# Fitting a helical minibinder to a DUF4252 protein

The surface our binder covers is a broad, largely hydrophobic stretch of a DUF4252 domain-containing protein from Flavobacteriaceae, made of β-strands and the helices beside them. The binder is a 79-residue minibinder that lays two helices against it. Every structure and outcome here is computed from models of the interface, not measured.

Target sequence: MLKKILFTGFILLFISCGSSVESFYDAHKNDTNVTAVQVPKFMYSLLGNLSPEMNELIGNVSDIRYMNLPSSSSLRNQQINTEIDKITKSGYSDVFRKNNDNTRSLLSVKEQGNTIKQIILHNSNGSNNSLLYLKGNFDADKIRKMAETDDFSKFSNALDQKY

Starting binder: SNEEEKERLRIAIAILKKTLEIVNKFIAVAEAEEKKEENKPDPDQDDLEVIRDFLKVLFQIKAKVETRLKDAQDALAAQ

Structure prediction before any mutation:
Amino acid sequence: MLKKILFTGFILLFISCGSSVESFYDAHKNDTNVTAVQVPKFMYSLLGNLSPEMNELIGNVSDIRYMNLPSSSSLRNQQINTEIDKITKSGYSDVFRKNNDNTRSLLSVKEQGNTIKQIILHNSNGSNNSLLYLKGNFDADKIRKMAETDDFSKFSNALDQKY
Amino acid sequence: SNEEEKERLRIAIAILKKTLEIVNKFIAVAEAEEKKEENKPDPDQDDLEVIRDFLKVLFQIKAKVETRLKDAQDALAAQ
Repeated sequence: MLKKILFTGFILLFISCGSSVESFYDAHKNDTNVTAVQVPKFMYSLLGNLSPEMNELIGNVSDIRYMNLPSSSSLRNQQINTEIDKITKSGYSDVFRKNNDNTRSLLSVKEQGNTIKQIILHNSNGSNNSLLYLKGNFDADKIRKMAETDDFSKFSNALDQKY
Repeated sequence: SNEEEKERLRIAIAILKKTLEIVNKFIAVAEAEEKKEENKPDPDQDDLEVIRDFLKVLFQIKAKVETRLKDAQDALAAQ
């Protein structure tokens, strides 16, 4: 009896060690001074109606979450960094990572075939963390083509005015 | 800097531009919903507050993505 209970409890502890942005969000959204926002589901269908060409580009976005997590101590900051690293170790590729002392700038993506399924943007400055998470189906070939040409020339004049 | 680092920065810029485009479109949707509610005969002030709070968060997201995009563009230009 007792051995079965201990074994069952031990298994449950291992199951709870899974890492995802959704689990991180749920675990921290009610922490003191944390801002946690998820885009409501109905907003995605409204977006498709506003811009038909946007339907191909963004119509495949299924989840957007933003968190702002204050770090009141270096231990808290290290905990957040470690938890996010644990998420990105499982199937993500770091596109850009710059780590200094207590600061971080991280852009990481999870791919499946020719599709980017998840995008994580994490920034930390030692006193604050921000996390932006996009889940969907983003065409990796279009993104690579944009990066390789570095030339959005068909519409670049408008972009140059803005940047 | 090396050609590998430049390529990583170009990919990062492309992703950040796409993310900014997505955020801007959600701002447009939220602004349209705000205007729609404001134009009702009896606007629901709780709904307006929710929409306006969401817009504040979207603008915070926009600013952070713009900063990261500028940083990546500056880093690439310094190569």

Each variant is compared with its parent, the best design up to that point. Replacements are always in the binder.

## 1. Isoleucine 15 to methionine

Ile15, on the first helix, rests against the target's Val95, Leu107, Ile119 and Ile143. Would we regret ordering methionine here? Probably; predicted binding gets worse.

Met15 finds no stable partner, and the binder adopts a different pose. A flexible, unbranched chain may brace this hydrophobic cluster less well than isoleucine. We keep the parent.

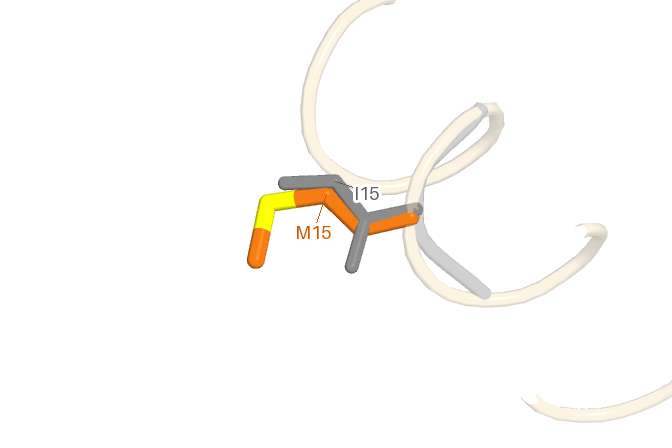
Isoleucine 15 to methionine, with the old binder laid onto the new pose and no target residue near enough to draw; close-ups show old side chains in gray, new ones in orange and target residues in blue. In every panel, a dashed line is a polar contact in that particular model; the text follows the consensus of the predictions, so the two can differ.

## 2. Alanine 14 to tyrosine

Ala14 faces a target helix, touching Ile143, Met146 and Ala147. What is the call on tyrosine: keep, cut or indifferent? Cut; modelled binding worsens.

The variant cannot be placed on the target with confidence, so we have no new contacts to read. The ring is plausibly too large for the space between the helices.

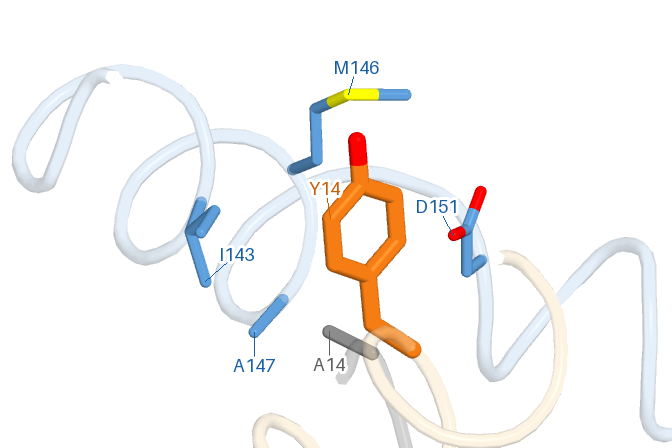
Alanine 14 to tyrosine, with the target's Ile143, Met146, Ala147 and Asp151.

## 3. Lysine 18 to tyrosine

One helical turn along, Lys18 only grazes the target's Leu57 and Met146. Is tyrosine a gain-of-affinity replacement? Yes, predicted affinity improves.

Tyr18 lies against the target's Leu57, Phe138 and Ile143 and hydrogen-bonds to the backbone of Leu57. Tyrosine likely suits this spot because it offers a ring for the hydrophobic side chains and a hydroxyl for the backbone. Elsewhere, the binder's Glu21 gains the target's Phe152, while Arg10 and Ala14 lose some contact with the target helix. This variant becomes the parent.

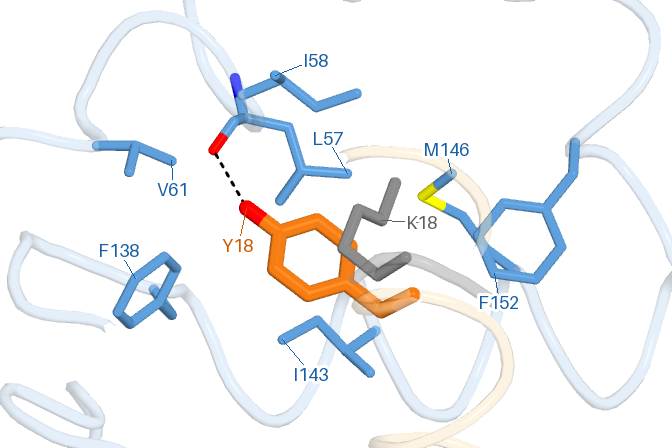
Lysine 18 to tyrosine, with target residues including Leu57, Phe138 and Ile143.

## 4. Alanine 14 to lysine

In the new parent, Ala14 touches only the target's Ile143. Is the binder improved by lysine here? It appears not; computed binding worsens.

Lys14 reaches the target's Ala147 as well as Ile143, but the binder's Val57 loses the target's Tyr66. A long, charged side chain may sit poorly on this nonpolar patch, despite the added contact. Alanine stays.

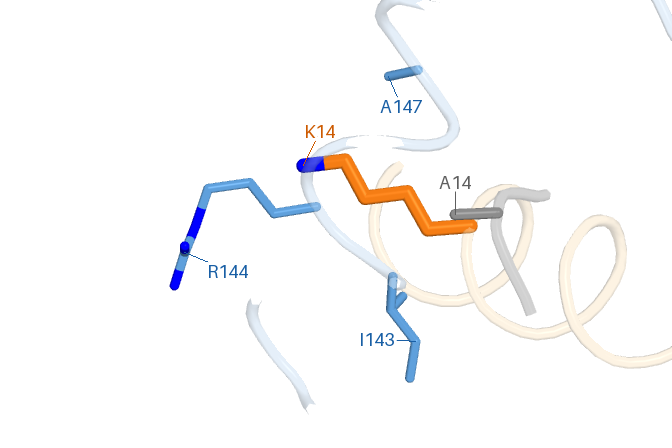
Alanine 14 to lysine, with the target's Ile143, Arg144 and Ala147.

## 5. Glutamate 21 to lysine, aspartate 47 to glutamate

Glu21 leans on the target's Phe152, while Asp47, on the second helix, has no lasting contact. Is this pair an order we would regret? Probably; binding is predicted to weaken.

Lys21 touches the target's Met146, Phe152 and Phe155, and Glu47 remains unengaged. The binder's Ile22 and Lys25 also gain contacts, so the packing does not explain the decline. We cannot divide the blame from this variant alone, and neither replacement is kept.

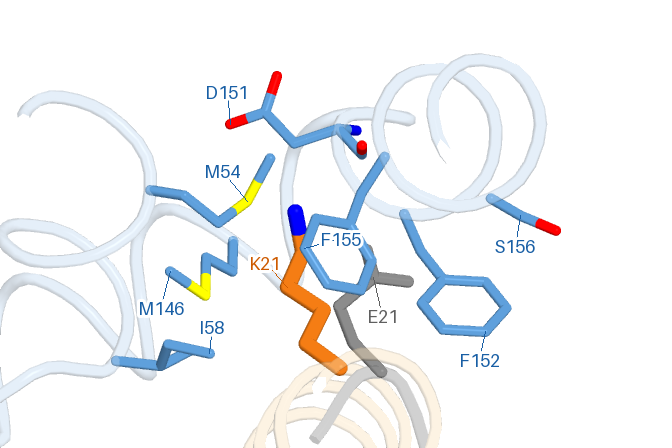
Glutamate 21 to lysine, with target residues including Met146, Phe152 and Phe155.

## 6. Glutamate 21 to proline

Again we begin with Glu21, in the middle of the first helix and against the target's Phe152. Should we keep proline, cut it or shrug? Cut it; predicted binding falls sharply.

Pro21 touches the target's Phe152, Ser156 and Leu159, so partners are not lacking. But proline has no amide hydrogen to donate within a helix, and it probably strains the one that carries much of this interface.

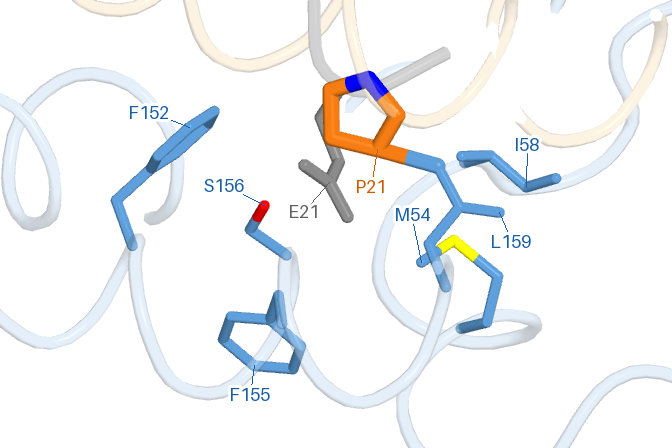
Glutamate 21 to proline, with target residues including Phe152, Ser156 and Leu159.

## 7. Isoleucine 61 to proline

Ile61, on the second helix, sits on the target's strand residues Tyr66 and Leu132. Does proline gain us affinity? No, it reduces the modelled affinity.

Pro61 holds Tyr66 but loses Leu132, and the pose shifts. The binder makes some new contacts, but its Tyr18 loses both packing and hydrogen bond to the target's Leu57. A shorter side chain and a distorted helix could both contribute. The parent stands.

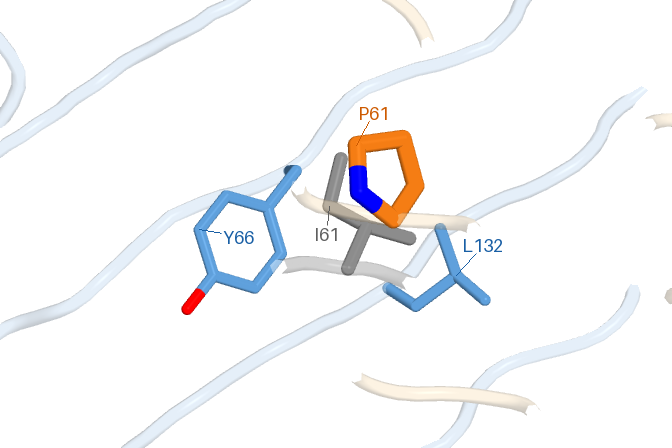
Isoleucine 61 to proline, with the target's Tyr66 and Leu132.

## 8. Glutamate 21 to lysine

Now Glu21, the neighbor of the target's Phe152, is replaced while Asp47 is left alone. Does lysine by itself improve the binder? It appears not; predicted binding is weaker.

Lys21 touches the target's Phe152 and Phe155. This replacement is therefore enough to do harm, and could account for variant 5. The contacts do not say why, though the charge reversal may matter. We retain glutamate.

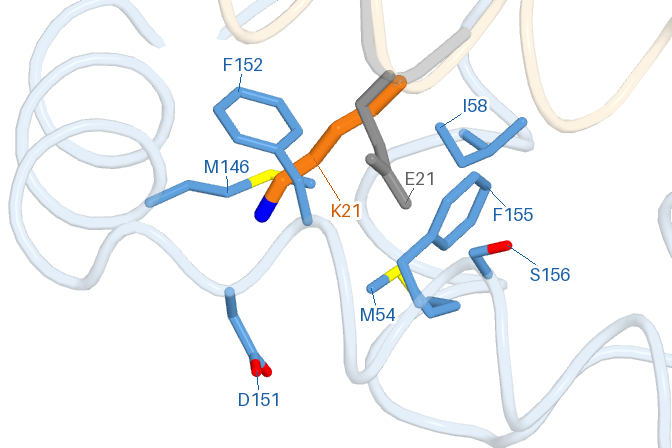
Glutamate 21 to lysine alone, with target residues including Phe152 and Phe155.

## 9. Tyrosine 18 to arginine

Tyr18 contacts the target's Leu57, Phe138 and Ile143, with a hydrogen bond to the Leu57 backbone. Would we be sorry to order arginine? Very likely; computed binding gets far worse.

Arg18 touches the target's Leu57 and Met146, giving up Phe138, Ile143 and the hydrogen bond. Both lysine and arginine trail tyrosine here, which suggests that the site prefers an uncharged ring to a long, positive chain. Tyrosine stays.

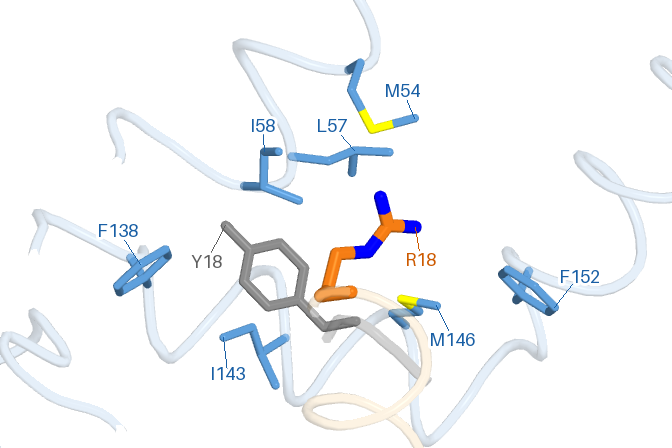
Tyrosine 18 to arginine, with target residues including Leu57, Phe138, Ile143 and Met146.

## 10. Arginine 10 to lysine, alanine 14 to valine

Arg10 has no consistent partner in this parent, and Ala14 touches just the target's Ile143. What is your call on the pair: keep, cut or indifferent? Keep; predicted binding improves.

Lys10 reaches the target's Ala147, and Val14 nestles among Ile143, Met146, Ala147 and Phe152. The binder's Tyr18 lets go of Ile143, and its Glu21 trades Phe152 for Leu159. Compact, nonpolar valine plausibly fills a space that tyrosine and lysine fit badly, but neither replacement is tested alone, so the credit belongs to the pair. Both are carried forward.

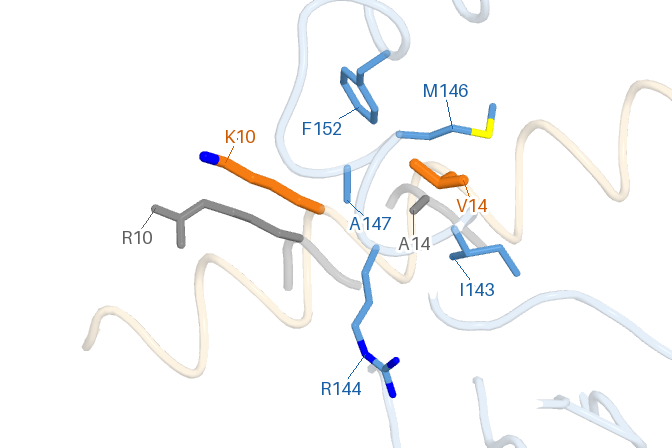
Arginine 10 to lysine and alanine 14 to valine, with the target's Ile143, Arg144, Met146, Ala147 and Phe152.

## 11. Aspartate 71 to arginine

Asp71, late in the second helix, brushes the target's Phe96, Lys98 and Ser105. Does arginine raise affinity? No, the expected affinity drops.

Arg71 settles on no target residue, although the binder's Leu16 and Ile22 gain packing. Turning a negative charge positive near the target's Lys98 may be unfavorable, but the original contact is faint and the explanation tentative. Aspartate remains.

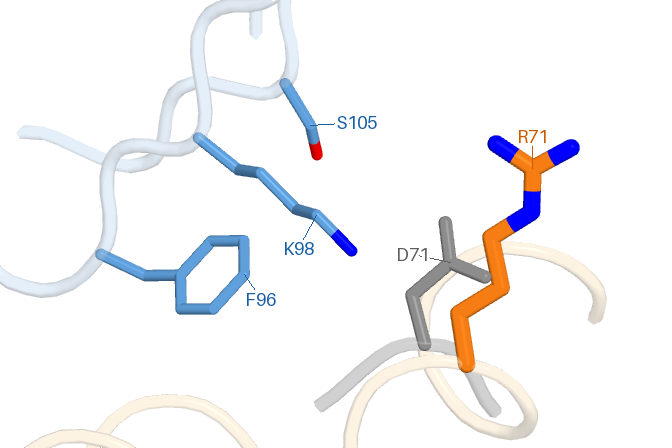
Aspartate 71 to arginine, with the target's Phe96, Lys98 and Ser105.

## 12. Isoleucine 15 to phenylalanine, lysine 62 to tyrosine

Ile15 now rests on the target's Leu107, Ile119 and Ile143, while Lys62 has no regular contact. Is the binder better for these replacements? It appears not; modelled binding is much worse.

Phe15 keeps those partners and adds the target's Val95, Val109 and Ile116, while Tyr62 stays unengaged. Farther off, the binder's Arg68 loses its hydrogen bond to the target's Asn123. The ring may overfill its pocket, since touching more need not mean fitting better, but Tyr62 cannot be excluded as a cause. We drop both.

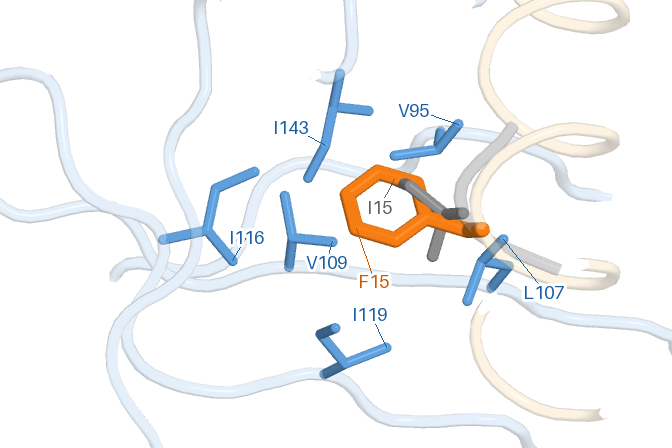
Isoleucine 15 to phenylalanine, with the target's Val95, Leu107, Val109, Ile116, Ile119 and Ile143.

## 13. Lysine 64 to methionine

Lys64 points from the second helix toward the target's strands, touching Ser130. Is methionine something we would regret ordering? No, predicted binding improves greatly.

Met64 spreads across the target's Leu121, Ser130, Leu131 and Leu132. Methionine has much of lysine's reach without its charge, which likely lets it settle among the leucines. Elsewhere, the binder's Lys10 forms a salt bridge with the target's Asp150, and Val14 and Leu16 gain packing, though Tyr18 loses its hydrogen bond to Leu57 and Ile22 and Val29 lose some contact. This is the new parent.

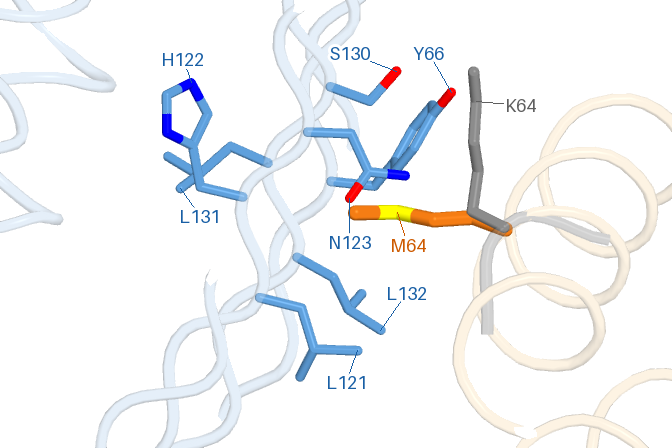
Lysine 64 to methionine, with target residues including Leu121, Ser130, Leu131 and Leu132.

## 14. Leucine 16 to asparagine, methionine 64 to lysine

Leu16 touches the target's Leu107 and Leu121, and Met64 covers Leu121, Ser130, Leu131 and Leu132. Keep, cut or indifferent? Cut; computed binding is far worse.

No reliable pose emerges. Both replacements put polar groups where nonpolar side chains meet the same leucine-rich surface. Earlier designs docked with Lys64, so Asn16 probably adds to the damage, though it is not tested separately.

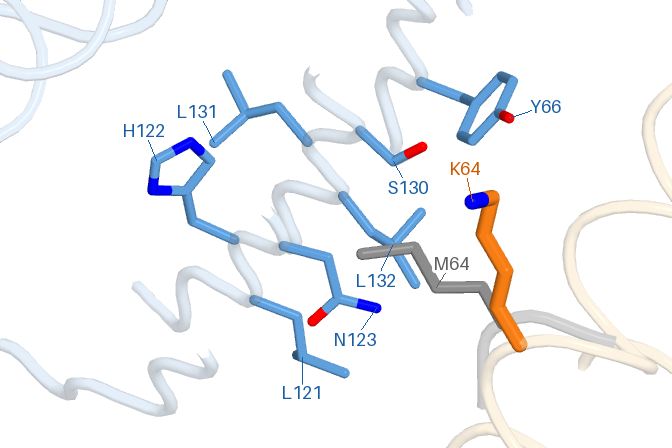
Methionine 64 to lysine, with the variant laid onto the earlier design's pose beside target residues including Leu121, Ser130, Leu131 and Leu132.

## 15. Lysine 10 to serine, phenylalanine 54 to leucine

Lys10 touches the target's Ala147 and forms a salt bridge with Asp150. Phe54, on the second helix, covers the target's Val37, Val39, Pro40 and Met43. Does this pair bring a gain in affinity? No, it lowers predicted affinity.

Ser10 makes no lasting contact, and Leu54 retains only Pro40 and Met43. The binder's Tyr18 regains its hydrogen bond, but Ile13 and Val14 both lose the target's Phe152. The missing salt bridge, the smaller hydrophobic side chain or both could be responsible. Neither replacement is kept.

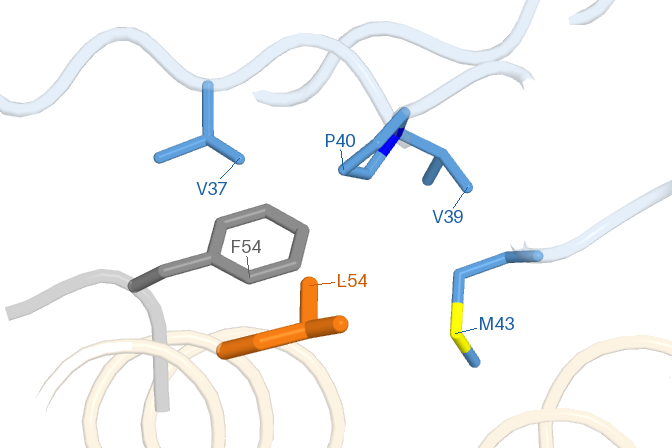
Phenylalanine 54 to leucine, with the target's Val37, Val39, Pro40 and Met43.

## What does this target want?

The best design is variant 13, which carries arginine 10 to lysine, alanine 14 to valine, lysine 18 to tyrosine and lysine 64 to methionine. It is predicted to bind far better than the start, with a confidently modelled interface.

Final binder: SNEEEKERLKIAIVILKYTLEIVNKFIAVAEAEEKKEENKPDPDQDDLEVIRDFLKVLFQIKAMVETRLKDAQDALAAQ

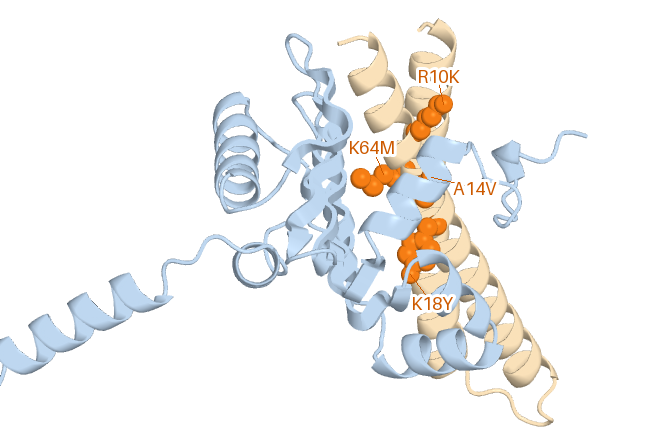
The final complex, with the target in pale blue, the binder in pale orange and the side chains that differ from the start as orange spheres.

The predictions favor well-fitted hydrophobic side chains on both binder helices. On the first, they favor compact valine at 14, isoleucine at 15, leucine at 16 and tyrosine at 18, whose hydroxyl is placed to meet the target's backbone, at Gly59 in the final model. The binder's Phe26, never varied, also lies in a broad hydrophobic patch. On the second helix, they favor phenylalanine at 54, isoleucine at 61 and especially methionine at 64, against the target's strand leucines.

Among the binder's charged residues, the models favor glutamate at 21, aspartate at 71 and lysine at 10, within reach of the target's Asp150. The evidence for Lys10, Val14, Leu16 and Phe54 comes from paired replacements and is less certain.

The predictions argue against proline within either helix, positive charge at 14, 18, 21, 64 or 71, methionine at 15, and large rings at 14 and probably 15. Above all, they favor side chains whose size and polarity match the site over those that merely touch more of the target.